Client: The target is flavin reductase from Ligilactobacillus: MKIIEIVGTNSAGSYNRKLLKYMQQRYSSKDCELSVYEIDALPLFSVSLLQGELPESVKDLYEKVMDADAVVISTPEYDHAITAALKSALEWLSCKKELLFHKPVMIVGTSLGNQGTSRAQDSLRQILNSPGLCADVLAGHEFLLGHCKQQFNDDGTLNDEGTASFLDECFTAFLRSIQLHQLQQKEHVA
The starting minibinder is: MSEKLSVSQIIHSDGTIKASSKKVAKKYLEYAKENGIDFSVSVSKETGIPSIKLPKIKLSAEGIAKFLESAFGAKVKEVEKLLDSFFVAKFEL

The two are predicted to dock like this:
Amino acid sequence: MKIIEIVGTNSAGSYNRKLLKYMQQRYSSKDCELSVYEIDALPLFSVSLLQGELPESVKDLYEKVMDADAVVISTPEYDHAITAALKSALEWLSCKKELLFHKPVMIVGTSLGNQGTSRAQDSLRQILNSPGLCADVLAGHEFLLGHCKQQFNDDGTLNDEGTASFLDECFTAFLRSIQLHQLQQKEHVA
Amino acid sequence: MSEKLSVSQIIHSDGTIKASSKKVAKKYLEYAKENGIDFSVSVSKETGIPSIKLPKIKLSAEGIAKFLESAFGAKVKEVEKLLDSFFVAKFEL
């Protein structure tokens, strides 16, 4: 099983990258590979860039998403929404519907304030539900981590066992959704 | 009076346990030292999180529960096998 973890910002110091690296360390095994994916190399989406050879960074994104069984997306909250960088990445992905069409997606987020990126995550669910993306976003298990500077030990682990336990619960639900999705793909529905 | 800490621990199919926090990691290492338990420990260069590989336990719900009870004196509530790749153990300290 391959899970791509998209860092929903191009900011080098983001705790949303730190969260995904924690998940990679915690959940990766020989049977379940989590890979952290940076979006900072992607050009800003433009329809004019579709008319020639796609940028190499876009081809790489397409290859890695196509090869993945599932996607984790982390996002900060910029002005009640996702980042411009993440929105641009999703616009690129929407140009090839088969990339995310019914692909399992888990959303996580961490913020400096109390809200844990809740409004950005609501916006992201609406975007992923659009016909051009049509992703299967995990329902009912929302990971919203407020006060991000106070949540991590110096070693990058979460310092609260309750928070870590809730992330495990969310990730376990995600693994079950991936398994159900794979069973549906094996069973051709007429 | 006493505070109970609920913990969820991932156990990988190769017998690897990655501590959920630095506090839990310290308890694993202290128990290993106190009881002379022979298992390998590695520390991630990127995260600093210790990983403990279990050399000779039964990787089953029962074997994992017995280990966690030994390691922490934990009250194990549940051990579930998921995707033939993971166990999730829920317990109180």

Consultant: All the structures and binding effects here are computed rather than measured, and may be mistaken.

Client: I'm worried Leu82→Met might wreck binding. Should I be?

Consultant: Yes, binding is predicted to worsen sharply. Leu82 sits on a binder strand and rests against Thr172, Leu175 and Arg176 of a target helix. With methionine, the binder cannot be placed reliably. Both side chains are hydrophobic, so leucine's compact, branched shape may be what matters.

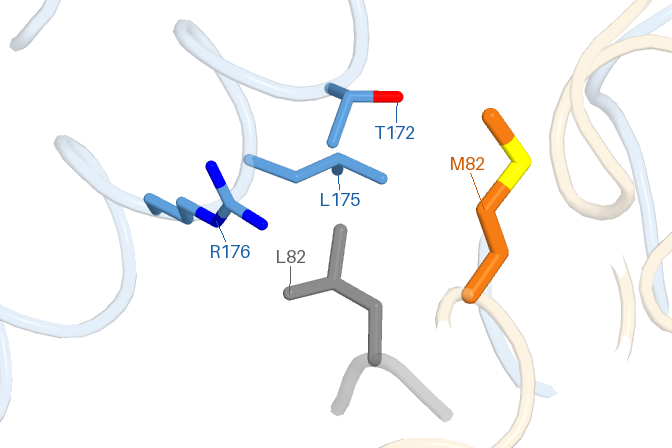
Leu82→Met laid onto the earlier pose by target Thr172, Leu175 and Arg176, with the old side chain gray, the new one orange and target residues blue. The close-ups each come from a single predicted structure, whose polar contacts are dashed; the text goes by what most predictions agree on, which may be fewer bonds.

Client: What verdict would you give Val88→Gln for binding the target?

Consultant: Very unfavourable; predicted binding drops a long way. Val88, on the binder's last strand, only grazes target Thr172, yet the variant has no dependable bound arrangement. So light a contact hardly explains that, though valine favours strands and may support the binder's own fold.

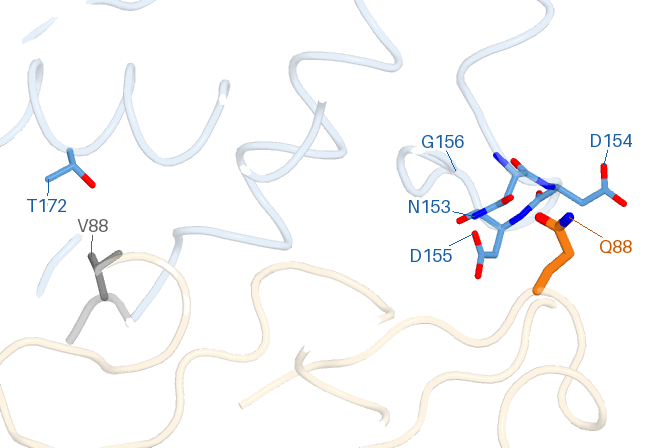
Val88→Gln laid onto the earlier pose, with target Asn153 to Gly156 and Thr172.

Client: Tell me whether Ile49→Lys affects how the binder binds the target.

Consultant: It seems to: predicted binding weakens greatly. From a binder loop, Ile49 leans on target Tyr22 and Thr157. With lysine, no trustworthy complex emerges. A flexible, charged side chain is probably a poor substitute for a hydrophobic one against that aromatic ring.

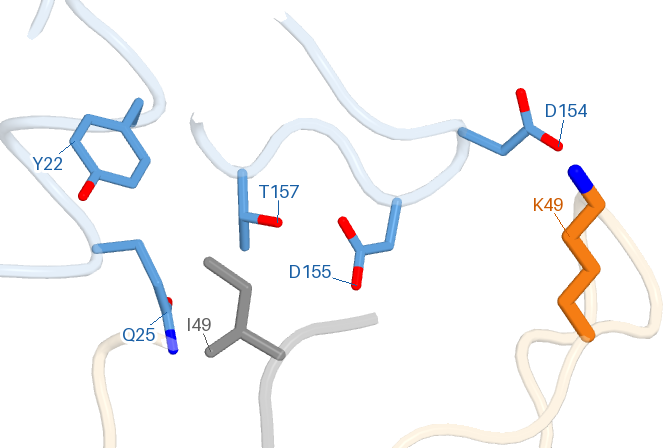
Ile49→Lys laid onto the earlier pose, with target Tyr22, Gln25, Asp154, Asp155 and Thr157.

Client: Is binding to the target diminished in the Thr47→Ile variant?

Consultant: No, it is predicted to be greatly enhanced. In the same loop, Thr47 meets only target Gln25, whereas isoleucine also reaches Lys21 and Gly156. Binder Gly48 gains a backbone hydrogen bond to target Asp155, and binder Ile49 trades target Thr157 for Arg26. The extra nonpolar bulk seems to seat the loop better. This becomes the best design so far.

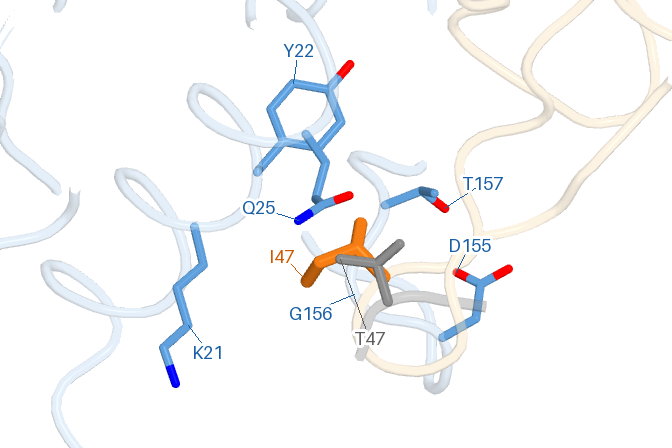
Thr47→Ile, with target Lys21, Tyr22, Gln25 and Asp155 to Thr157.

Client: Is the His12→Ser variant going to bind the target worse?

Consultant: No, the prediction is better. His12, on the binder's first strand, hydrogen-bonds to the backbone of target Arg26 and lies against Tyr27, Ser28 and Ser29. Serine merely brushes Ser28 and Ser29, and a salt bridge from binder Lys22 to target Asp155 disappears. Those losses don't explain a gain; perhaps a small residue fits more easily here. Ser12 joins Ile47 in the best design so far.

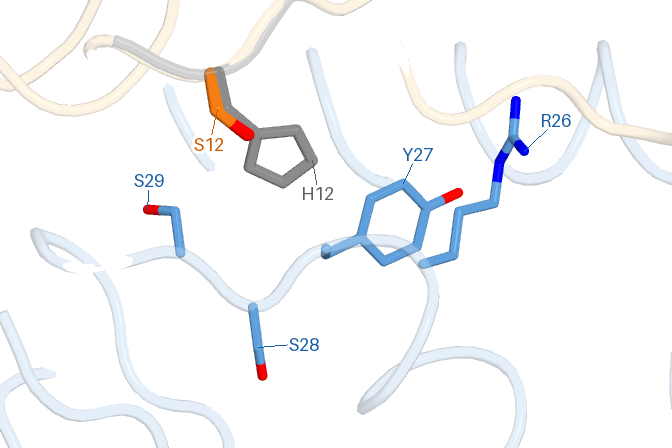
His12→Ser, with target Arg26 to Ser29.

Client: I'm worried Leu83→Phe might spoil binding. Should I be?

Consultant: Yes, binding is expected to worsen. Leu83, in a binder loop, nestles among target Met1, Leu175, Ile178 and Gln179. Phenylalanine keeps those neighbours but loses the backbone hydrogen bond to Gln179, suggesting that the rigid ring shifts the loop. Leucine stays.

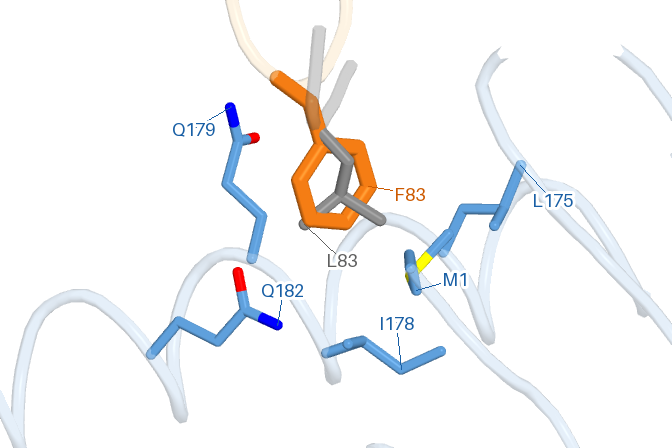
Leu83→Phe, with target Met1, Leu175, Ile178, Gln179 and Gln182.

Client: What is your verdict on Ile49→Val for binding?

Consultant: Strongly unfavourable; computed binding goes far down. Ile49 now touches target Tyr22, Gln25 and Arg26, while valine, one carbon smaller, makes no lasting contact. A new touch between binder Ser21 and target Glu161 doesn't compensate. Taken with the lysine variant, this suggests the position needs both hydrophobicity and reach.

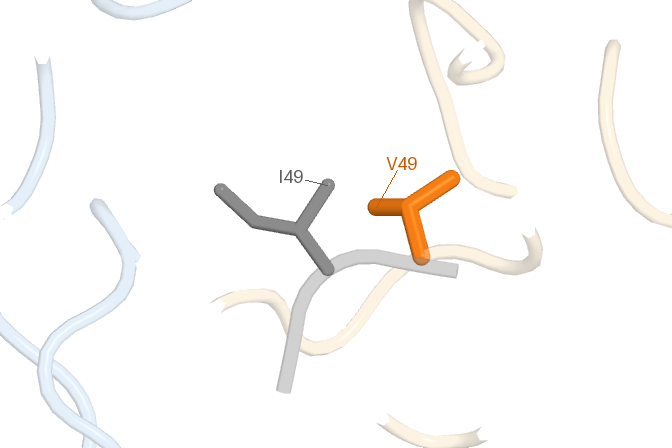
Ile49→Val, with the old binder laid onto the new pose and no target residue near enough to draw.

Client: Tell me whether Ser13→Tyr affects binding.

Consultant: It appears to: modelled binding is much weaker. Ser13, in a binder loop, hydrogen-bonds to target Asp31. Tyrosine leaves the binder's position on the target uncertain. It also has a hydroxyl, but at the end of a large ring, probably too far out to preserve that bond.

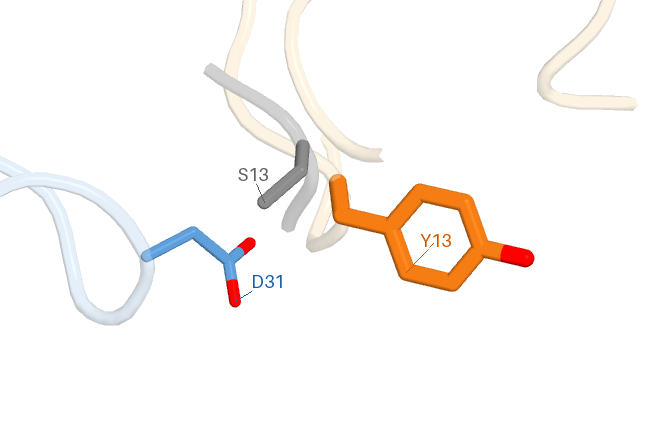
Ser13→Tyr, with target Asp31.

Client: Is binding diminished in the Lys22→Met variant?

Consultant: No, the prediction has it enhanced. Lys22, on the binder's first helix, by now only skims target Asp155, and methionine has no consistent target partner. Elsewhere, binder Ser20 meets target Arg26 and binder Ile49 regains Thr157, while binder Ile10, Leu83 and Phe86 each give up some contact. The benefit is presumably indirect. Met22 is carried forward with Ile47 and Ser12.

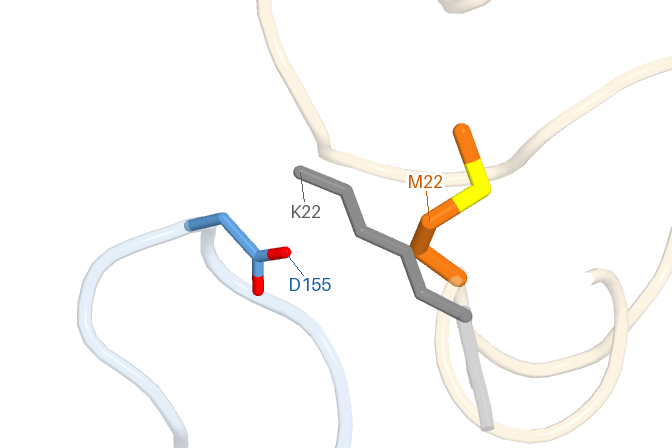
Lys22→Met, with target Asp155.

Client: Is the Ile47→Leu variant going to bind worse?

Consultant: Yes, far worse in the prediction. Ile47 now fits against target Lys21, Tyr22, Gln25 and Gly156. Leucine loses Tyr22, and binder Ser20 comes away from target Arg26. The two side chains are the same size, so branching next to the backbone, as isoleucine does, may matter.

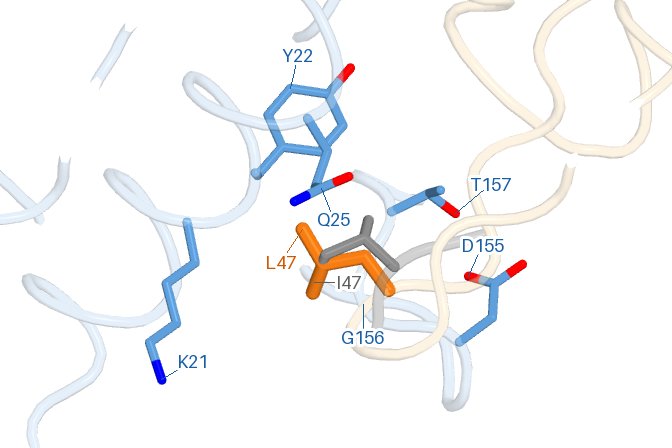
Ile47→Leu, with target Lys21, Tyr22, Gln25 and Asp155 to Thr157.

Client: Should I worry that Ser20→Asn might wreck binding?

Consultant: Yes, a steep decline is predicted. Ser20, in a binder loop, sits against target Arg26. Asparagine makes only glancing contact with Arg26, Glu161, Ala164, Ser165 and Asp168, and binder Ile10 exchanges target Phe171 for Tyr27. The larger amide may crowd this spot without finding a good partner.

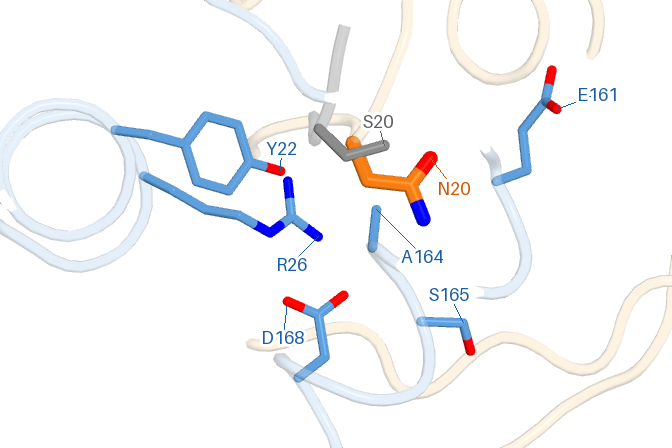
Ser20→Asn, with target Tyr22, Arg26, Glu161, Ala164, Ser165 and Asp168.

Client: What verdict does Ser8→Thr get?

Consultant: Unfavourable; predicted binding goes down. Ser8, on the binder's first strand, lies against target Asp168. Threonine keeps that and adds a backbone hydrogen bond to target Ser165. However, binder Leu5 leaves target Glu161, binder Ile10 leaves Phe171, and binder Ser13 loses its backbone bond to Asp31. The added methyl may nudge the whole strand.

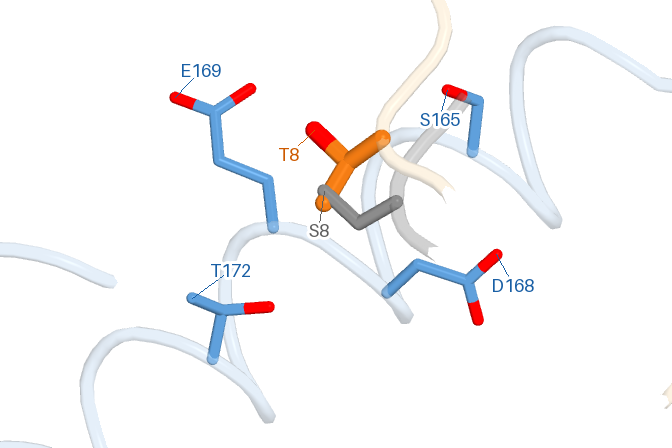
Ser8→Thr, with target Ser165, Asp168, Glu169 and Thr172.

Client: Tell me whether Ser12→His changes how the binder binds.

Consultant: It seems to: computed binding weakens a great deal. Serine only brushes target Ser29 and Asp31. The restored histidine presses on Ser29 without recovering its bond to target Arg26, and neighbouring binder Ser13 loses its backbone bond to Asp31. Both directions of this replacement favour the smaller residue.

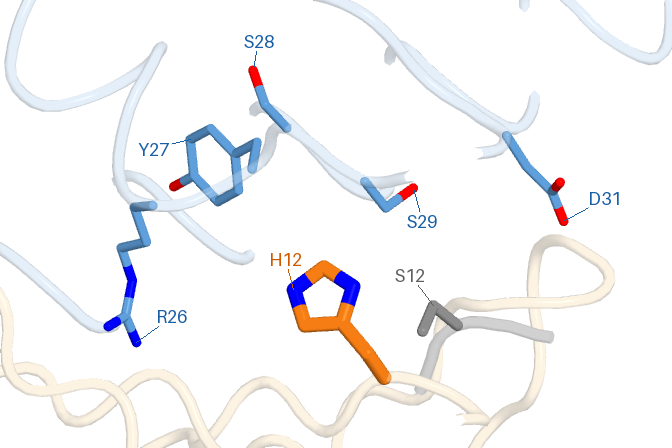
Ser12→His, with target Arg26 to Ser29 and Asp31.

Client: Is binding diminished with Lys18→Asn?

Consultant: Yes, it is predicted to be heavily diminished. From the binder's second strand, Lys18 hydrogen-bonds to the backbone of target Gln25 and Ser28, and through its own backbone to Arg26. Asparagine keeps these and adds contact with Arg26, although binder Ile49 loses target Thr157. The contacts explain little; lysine's positive charge may suit the backbone carbonyls at the end of this target helix.

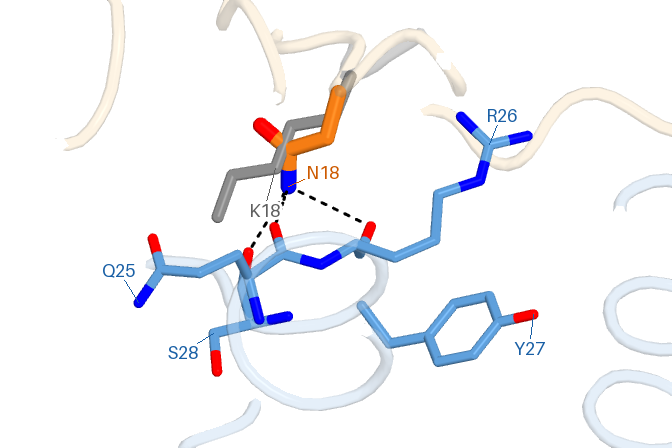
Lys18→Asn, with target Gln25 to Ser28.

Client: Will the Ile47→Ser variant bind worse?

Consultant: Yes, worse by prediction. Serine keeps target Gln25 but gives up Lys21, Tyr22 and Gly156. Like the original threonine, it seems too small and polar to cover the patch. The contacts don't show why leucine, which covers more, fares even worse.

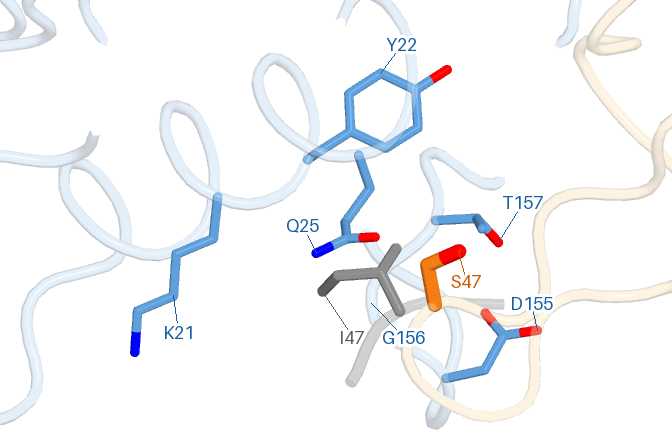
Ile47→Ser, with target Lys21, Tyr22, Gln25 and Asp155 to Thr157.

Client: I'm worried Leu82→Thr might ruin binding. Should I be?

Consultant: Yes, binding is expected to suffer badly. In the best design so far, Leu82 rests on target Leu175 and Arg176. With threonine, as with methionine, no reliable complex forms. A shorter, partly polar side chain probably can't cover that surface.

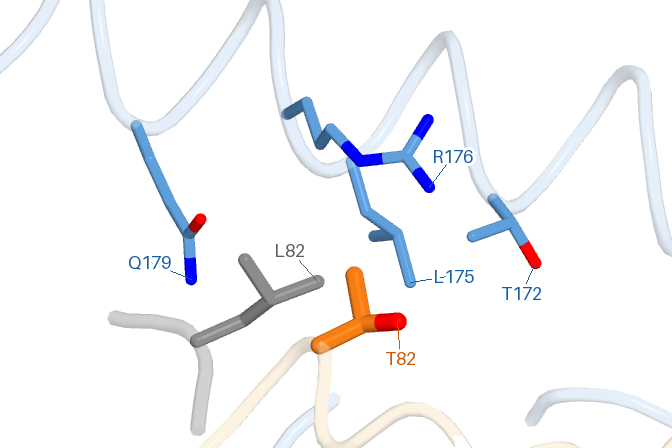
Leu82→Thr, with target Thr172, Leu175, Arg176 and Gln179.

Client: And your verdict on Leu82→Tyr?

Consultant: Very unfavourable; modelled binding falls steeply. Tyrosine keeps target Leu175 and Arg176 and adds Thr172. Yet far along the interface, binder Leu5, Ile10 and Ser13 lose contacts with target Glu161, Phe171 and Asp31, respectively, despite gains elsewhere. With flexible, smaller and larger replacements all faring poorly, the site appears to select for leucine's shape.

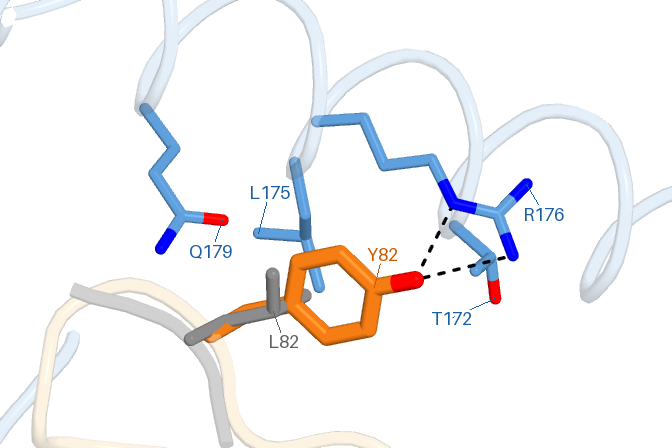
Leu82→Tyr, with target Thr172, Leu175, Arg176 and Gln179.

Client: Tell me whether Ser8→Lys affects binding.

Consultant: It seems to: predicted binding weakens. Lysine might look suited to this acidic stretch, but it gives up serine's contact with target Asp168 and scarcely reaches Glu169, forming no salt bridge. Binder Leu5, Ile10 and Ser13 lose the same contacts as with threonine here, again suggesting limited room.

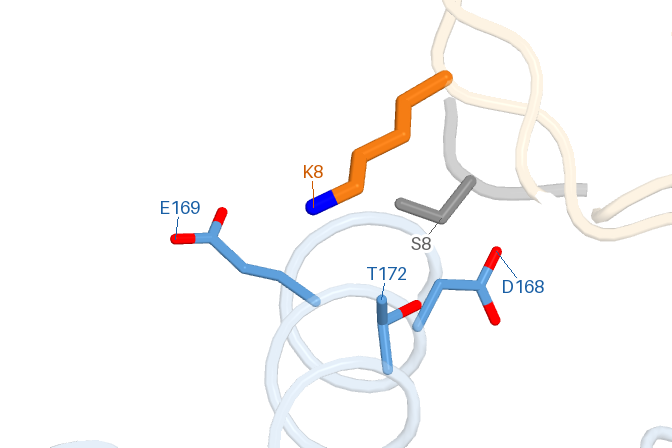
Ser8→Lys, with target Asp168, Glu169 and Thr172.

Client: Which design comes out best overall?

Consultant: The one carrying His12→Ser + Lys22→Met + Thr47→Ile. It is predicted to bind far better than the start, with a confidently modelled interface.
Its sequence is: MSEKLSVSQIISSDGTIKASSMKVAKKYLEYAKENGIDFSVSVSKEIGIPSIKLPKIKLSAEGIAKFLESAFGAKVKEVEKLLDSFFVAKFEL

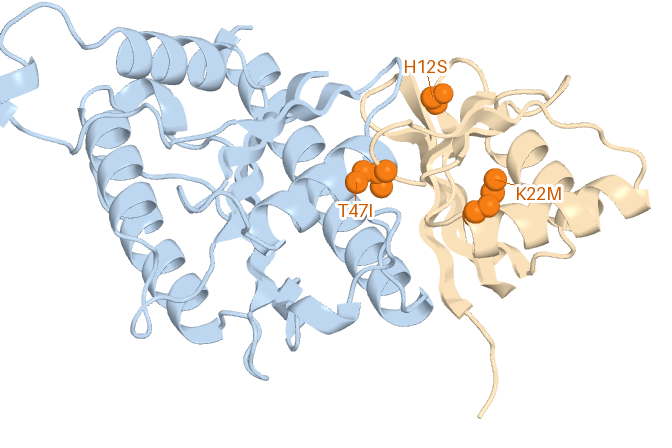
The whole final complex, with the target pale blue, the binder pale orange and side chains that differ from the start as orange spheres.

Client: So what does this target want from a binder?

Consultant: The predictions favour closely fitted hydrophobic side chains at two patches. Binder Ile47 and Ile49 cover target Lys21, Tyr22, Gln25, Arg26, Gly156 and Thr157. Binder Leu82 and Leu83 cover target Met1, Leu175, Arg176, Ile178 and Gln179, with Val88 nearby on target Thr172.

They also favour small serines at binder positions 8, 12, 13 and 20, with Ser13 bonding to target Asp31, and binder Lys18 bonding to the target backbone at Gln25 and Ser28. Methionine beats lysine at binder position 22, apparently indirectly.

They argue against enlarging those serines, putting polar or charged residues at the hydrophobic positions, and assuming that similar hydrophobic side chains are interchangeable. An added contact is no guarantee either, since it often comes with losses elsewhere on the interface.